# Reading a minibinder's interface with ribosome-binding factor A

Target, ribosome-binding factor A from a Marinimicrobia bacterium: MTISINSIKPYKRSTRLSNQIQKILCSIFIKDMLIDNAIISITKVNLSSDIKLANVHISIFTSNNTDPSEILDRIIKEKKEIKYKMGLLLNAKYVPELKFHLDTSMKSYDEINNLLKK

Starting binder, 94 residues: DPEEIRELLREILIKVRILASGDDGEVTEEDLEELKKLLVEAAKELKKIIREAAEEDEDDDDVISRIRLYETIIAQFWKFIFRFWKRLRRRSDQ

Co-folded model of the target and the binder:
Amino acid sequence: MTISINSIKPYKRSTRLSNQIQKILCSIFIKDMLIDNAIISITKVNLSSDIKLANVHISIFTSNNTDPSEILDRIIKEKKEIKYKMGLLLNAKYVPELKFHLDTSMKSYDEINNLLKK
Amino acid sequence: DPEEIRELLREILIKVRILASGDDGEVTEEDLEELKKLLVEAAKELKKIIREAAEEDEDDDDVISRIRLYETIIAQFWKFIFRFWKRLRRRSDQ
């Protein structure tokens, strides 16, 4: 026989956990973080090597010219509640701490076009 | 209507491509306001869908993933618009 599941590299487990955290946080923001005149996009979640810290990168649109940093500050104020809700849904041994960052990076035209294709 | 959001985002993408391919000095305040109006319209439609999902405690992965996709694209288009606005303001400060 060829390749067994036990030969899968360790970074796959870290990638799976960060993807799971991103999915859970997205659901929490949709259901519990309704901020009028703002669209909040979680663009990536990076776990520290010891998996105790999740760096959550966020892009923010505001329709009313509010500074995105003000929206980020509101999210940071809710950090403990967000972590609590995540912990209820996360199927992992440890619940990492959350740190939120404003994502200023830009996607290329080709990347956006591919997203719109379905 | 998810189809309406998709059509609005495609229209925005075409306009962004045209503006990005041109000289930065050819981008006007009117161009950016038009793009912003379309983006606000798309965001309004998405907020209706988000509010409905929150009220119904929606758990369908396909619905949540579609919302997240549109949120990502809207936030990305705002970064494009904001970048051009910063360039216009810098020129006008002279």
């Amino acid at each position: 026989m060829t390749i067994s599941i036990n030969s899968i590299k360790p970074y796959k487990r870290s990638t799976r956990l960060s993807n799971q955290i991103q999915k859970i946080l997205c659901s929490i923001f949709i259901k519990d973080m309704l901020i009028d005149n703002a669209i909040i996009s979680i663009t990536k979640v990076n776990l520290s090597s010891d998996i105790k810290l999740a760096n959550v990168h966020i892009s923010i649109f505001t329709s009313n010219n509010t500074d995105p940093s003000e929206i980020l500050d509101r999210i940071i104020k809710e950090k403990k509640e967000i972590k609590y809700k995540m912990g209820l849904l996360l199927n992992a041994k440890y619940v990492p701490e959350l740190k939120f960052h404003l994502d200023t990076s830009m996607k290329s035209y080709d990347e956006i076009n591919n997203l719109l294709k379905k | 209507d998810p189809e309406e959001i998709r059509e609005l985002l495609r229209e925005i993408l075409i306009k962004v491509r045209i503006l990005a391919s041109g000289d930065d000095g050819e981008v006007t305040e009117e161009d950016l306001e038009e793009l912003k109006k379309l983006l606000v319209e798309a965001a309004k439609e998405l907020k209706k869908i988000i509010r409905e999902a929150a009220e119904e405690d929606e758990d369908d992965d396909d619905v949540i993933s579609r919302i997240r996709l549109y949120e990502t694209i809207i936030a990305q288009f705002w970064k494009f618009i904001f970048r051009f606005w910063k360039r216009l303001r810098r020129r006008s400060d002279q």

The site spans the target's helix from Q22 to K31, strands around I39 and F61, a loop from D103 to K107, and the C-terminal helix from Y109 onward. The binder meets it with three helices and a loop. All structures and binding changes here are computed, not measured. Each candidate carries mutations in the binder and is compared with the parent, the leading design at that point.

## Helix 2, the loop and early helix 3

Q: Does K36I reduce predicted binding to the target?

A: Yes, it reduces it. K36, in binder helix 2, hydrogen-bonds to target N65. Isoleucine cannot make that bond and finds no lasting contact instead, which probably explains the decline. The parent stays.

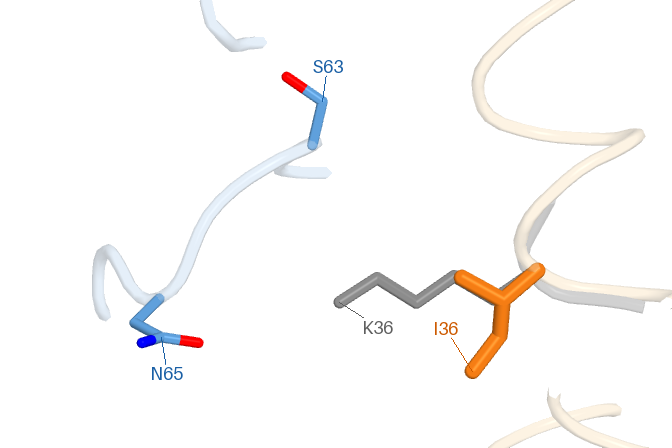
K36I near target S63 and N65, with the old side chain gray, the new one orange and target residues blue. Throughout, dashed lines are the polar contacts of just the one model drawn; the text follows the consensus of the predictions, so the two can differ.

Q: What is the predicted verdict on D59L+L69R: tighter, looser or the same?

A: Tighter. Binder loop position 59 trades a salt bridge with target K31 for nonpolar contact with target I30 and K31, and neighboring binder residues also let go of K31. In helix 3, R69 keeps the contact with target L115 and reaches target K118, hydrogen-bonding to its backbone. Either mutation could be responsible, and both enter the new parent.

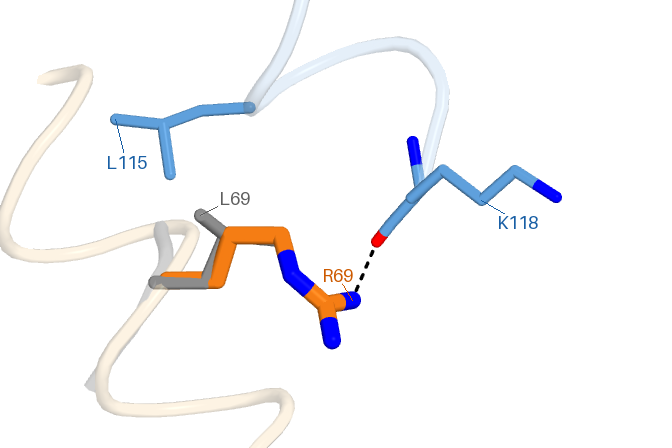
L69R beside target L115 and K118.

Q: What is the predicted binding consequence of R68M?

A: Improvement. In binder helix 3, R68 rests against target C26, whereas methionine lies along target Q22, K23 and C26. A flexible, uncharged chain plausibly suits this patch better than a positive charge near a lysine. The hydrogen bond to the target's K118 backbone also passes from binder R69 to R6. R68M joins the parent.

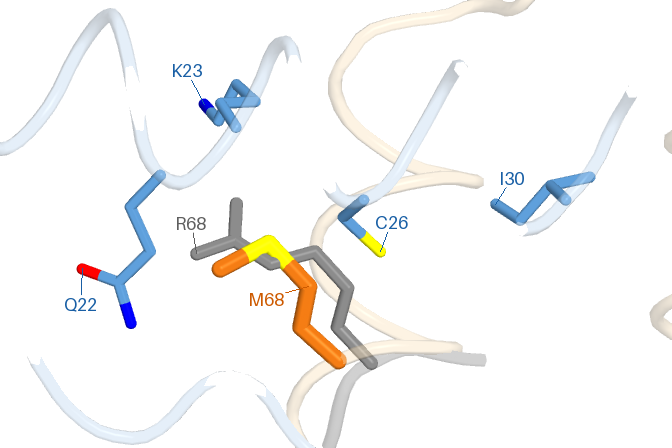
R68M with target Q22, K23, C26 and I30.

## Facing the target's C-terminal segment

Q: Is F80T expected to improve, impair or maintain binding?

A: It likely maintains it. The ring of F80, in binder helix 3, covers target M106 and I112, while threonine only grazes M106. That coverage appears dispensable, but nothing is gained, so F80 stays.

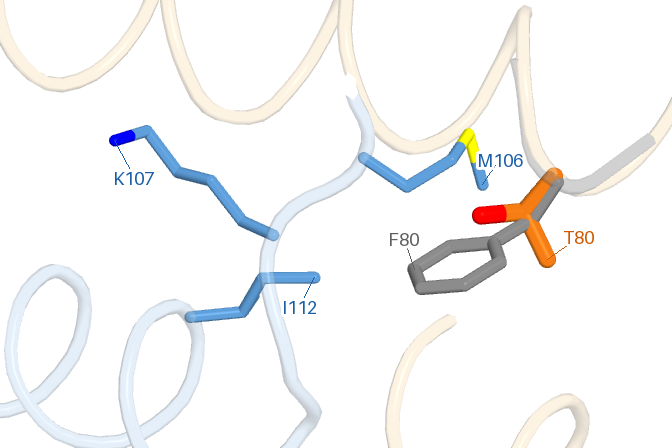
F80T near target M106, K107 and I112.

Q: Does R69I hurt the binder's predicted binding?

A: No, it is essentially unchanged. Isoleucine lies against target L115 and K118 just as arginine does, suggesting that these contacts need no positive charge. The parent keeps R69.

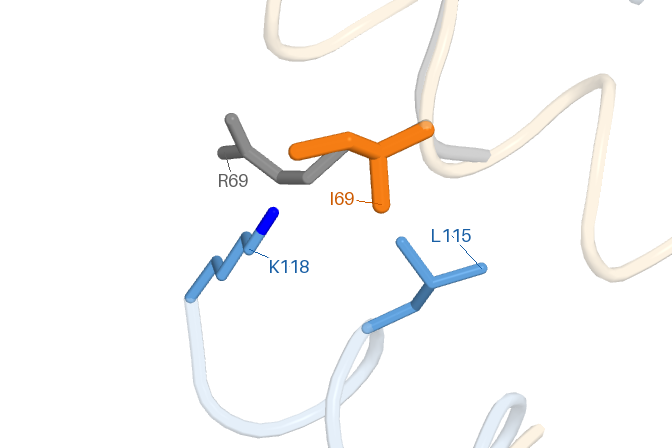
R69I beside target L115 and K118.

Q: Does I73A+R83Y reduce the binder's predicted affinity?

A: No, it leaves it about as it is. In helix 3, I73 nestles among target I112, L115 and L116, whereas alanine only brushes I112 and L116. Tyrosine takes over R83's contact with target M106, and binder R6 loses its bonds to the target backbone. The contacts do not explain why these losses are tolerated. Neither mutation is kept.

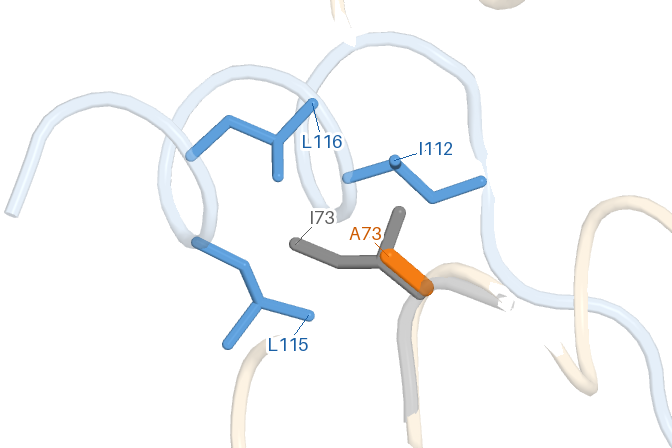
I73A facing target I112, L115 and L116.

Q: Does L13R+R17K reduce predicted binding to the target?

A: Yes, it reduces it. L13, in binder helix 1, sits among target Y109, I112, N113 and L116. Arginine gains a hydrogen bond to N113 but leaves Y109 and I112, and the lysine at binder position 17 also loses hold of Y109. Uncovering this largely hydrophobic patch probably costs more than the bond repays. Both mutations are dropped.

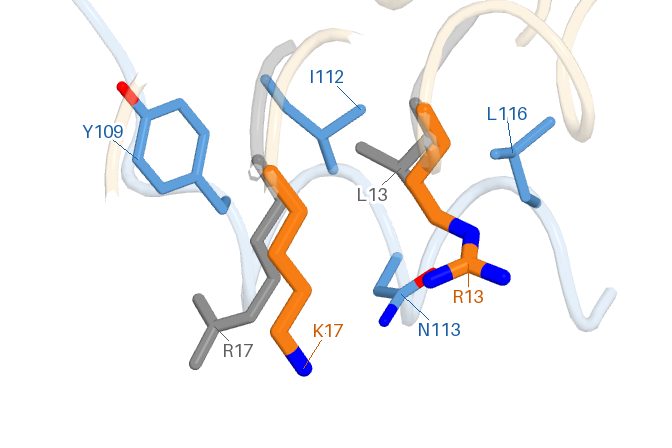
L13R+R17K with target Y109, I112, N113 and L116.

## The target's strands and the surrounding rim

Q: Is K36E predicted to bind tighter, looser or the same?

A: The same. In this parent, binder K36 only skims target S63 and N65, so glutamate, which makes no persistent contact, has little to lose. K36I was tried when the lysine still had its hydrogen bond, which may explain the different outcomes. K36 stays.

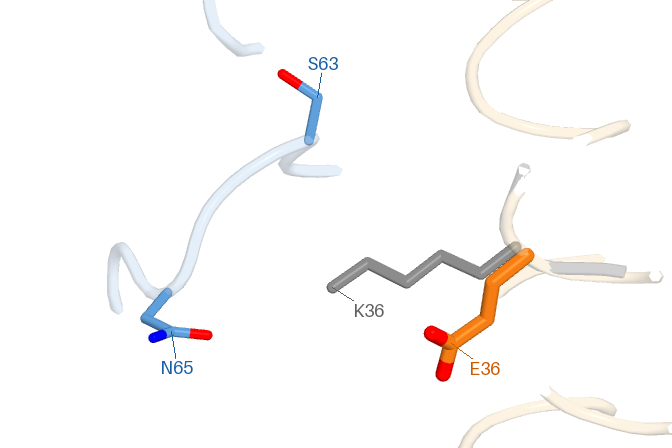
K36E near target S63 and N65.

Q: What word describes the predicted binding consequence of R69K+A75I?

A: Decline, and a large one. Binder K69 hydrogen-bonds to the target's K118 backbone but gives up L115. A75, in helix 3, sits against target S59, and isoleucine there presses on target I39, S41, S59 and I60. Nearby, binder E71 loses contact with target S41. Since position 69 tolerates isoleucine, crowding at 75 is the likelier cause, though A75I is not tested alone. The parent stays.

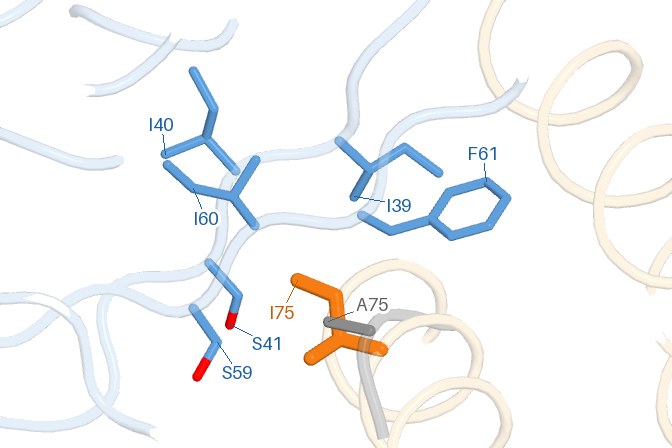
A75I against target I39, I40, S41, S59, I60 and F61.

Q: Should D24Q improve, impair or maintain predicted binding?

A: It likely maintains it. Neither residue at this binder loop position holds on to the target, so removing the charge has little to act on. D24 stays.

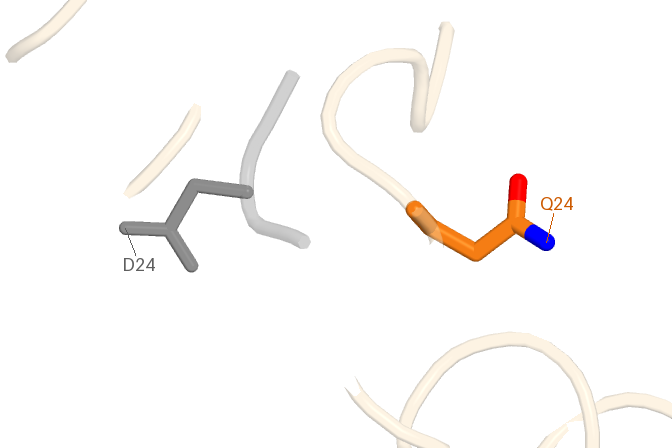
D24Q, with the old binder overlaid on the new pose and no target residue close enough to draw.

Q: Does S65D hurt binding in the prediction?

A: No, binding is essentially unchanged. S65, in binder helix 3, hardly reaches target K23, while aspartate forms a salt bridge with it. Such pairs often gain little because both charges must give up water, which may apply here. S65D is not kept.

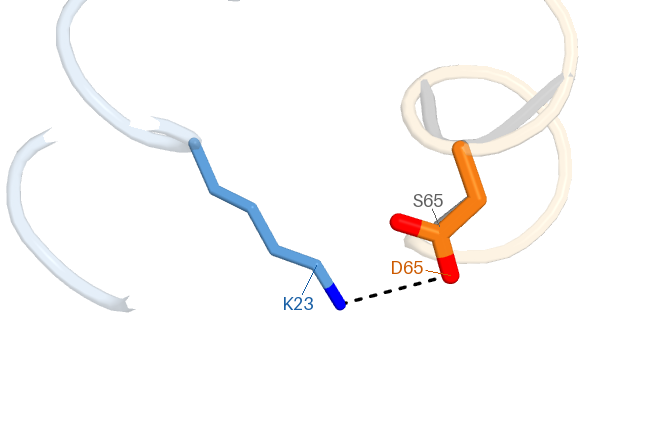
S65D beside target K23.

Q: Does R69N+W78M reduce the binder's computed affinity?

A: No, it leaves it about level. Asparagine retains only a faint touch on target L115 and K118, again suggesting that binder position 69 is permissive. Further along helix 3, methionine takes over tryptophan's contact with target F61, so a nonpolar chain may suffice without a ring. The parent is unchanged.

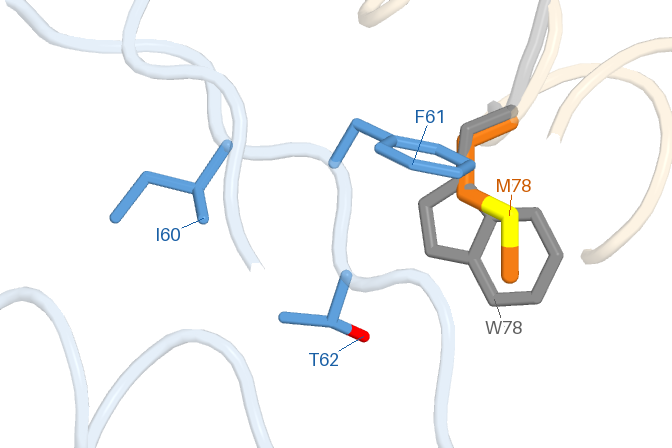
W78M with target I60, F61 and T62.

Q: Does D61Q reduce predicted binding to the target?

A: No, binding holds. D61, in binder helix 3, only grazes target K23 in this parent, while glutamine hydrogen-bonds to it. As with S65D, a polar link to this lysine seems to add little. D61 stays.

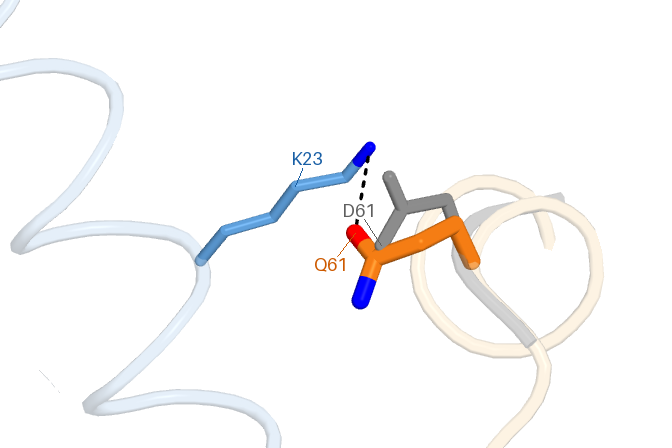
D61Q beside target K23.

## Helix 1 and late helix 3

Q: What is the predicted verdict on R17K alone: tighter, looser or the same?

A: The same. With binder L13 in place, lysine leans on target Y109 as arginine does. This points to L13R as the main cause of the earlier pair's decline. The parent keeps R17.

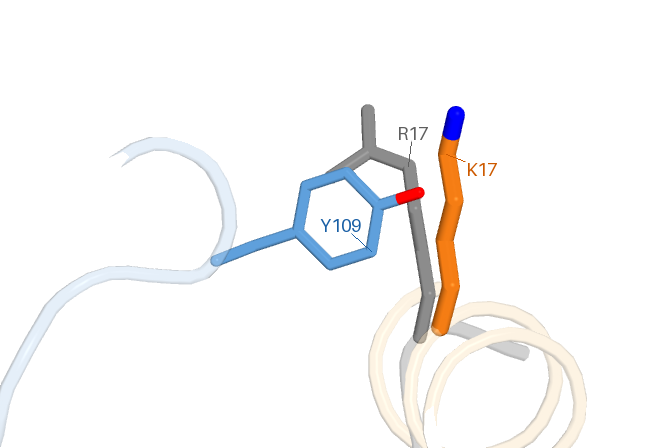
R17K beside target Y109.

Q: What does F77R do to predicted binding?

A: Decline, and a steep one. F77, in binder helix 3, rests on target I112, but arginine finds no stable partner. The binder settles in a different position, with its R6 and L9 losing target L116. The ring may both cover a hydrophobic spot and brace helix 1, roles that a charged chain fills poorly. F77 stays.

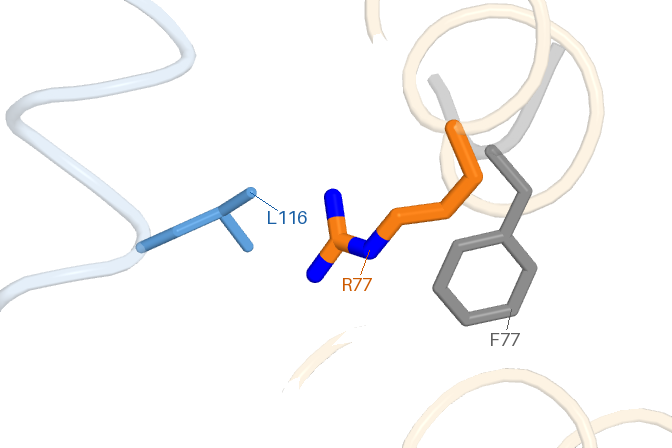
F77R with target L116, the old binder overlaid on the new pose.

Q: Is R6Y expected to improve, impair or maintain binding?

A: It likely maintains it. R6, in binder helix 1, hydrogen-bonds to the backbone of target L116 and K118. Tyrosine instead lies against L116, while binder R69 picks up a bond to the K118 backbone, perhaps compensating. R6 stays.

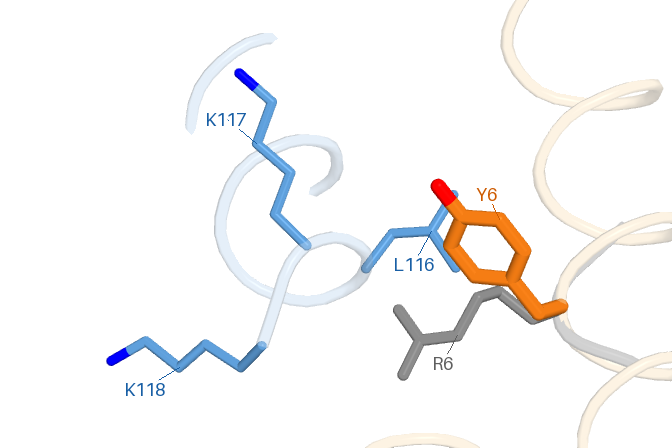
R6Y near target L116, K117 and K118.

Q: Does L46V+K79D hurt the binder's predicted binding?

A: Yes, it hurts it badly. In helix 2, valine preserves L46's contact with target I39. K79, in helix 3, hydrogen-bonds to target S59 and the backbone of D103 and S105, and lies along target T104 and M106. Aspartate is shorter, cannot donate those bonds, and brings negative charge toward target D103. K79D is therefore the likelier cause, although it is not isolated and binder A54 and E56 also lose contacts around target K31. Both mutations are dropped.

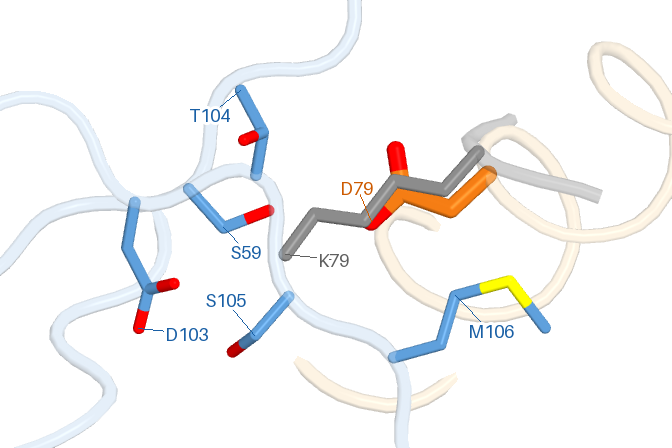
K79D with target S59, D103, T104, S105 and M106.

## What this target wants

The best design carries D59L+R68M+L69R. It has a confidently modelled interface and is predicted to bind far better than the starting binder.

Final binder: DPEEIRELLREILIKVRILASGDDGEVTEEDLEELKKLLVEAAKELKKIIREAAEEDELDDDVISRIMRYETIIAQFWKFIFRFWKRLRRRSDQ

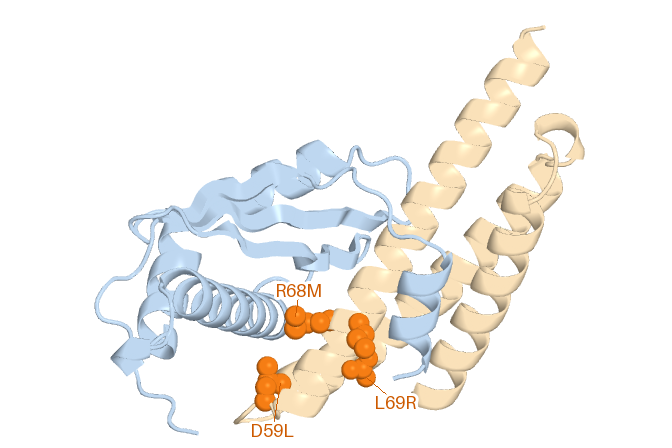
The final complex, with the target pale blue, the binder pale orange and side chains that differ from the start as orange spheres.

The predictions favor hydrophobic side chains against both target helices: binder L13 and F77 around target I112, and binder M68 along target Q22, K23 and C26. Binder L59 against target I30 fits this pattern, though its benefit is not separated from that of L69R. At the target's strands, paired mutations suggest keeping binder position 75 small and position 79 a long, positive hydrogen-bond donor that reaches target S59 and the D103 loop.

Binder positions 6, 17, 24, 69, 73, 78, 80 and 83 show room for substitution, and new polar links to target K23 bring no clear predicted gain. The predictions argue against arginine at binder position 13 or 77, bulk at 75, an acid at 79, and isoleucine at 36 where it replaces a hydrogen bond to target N65.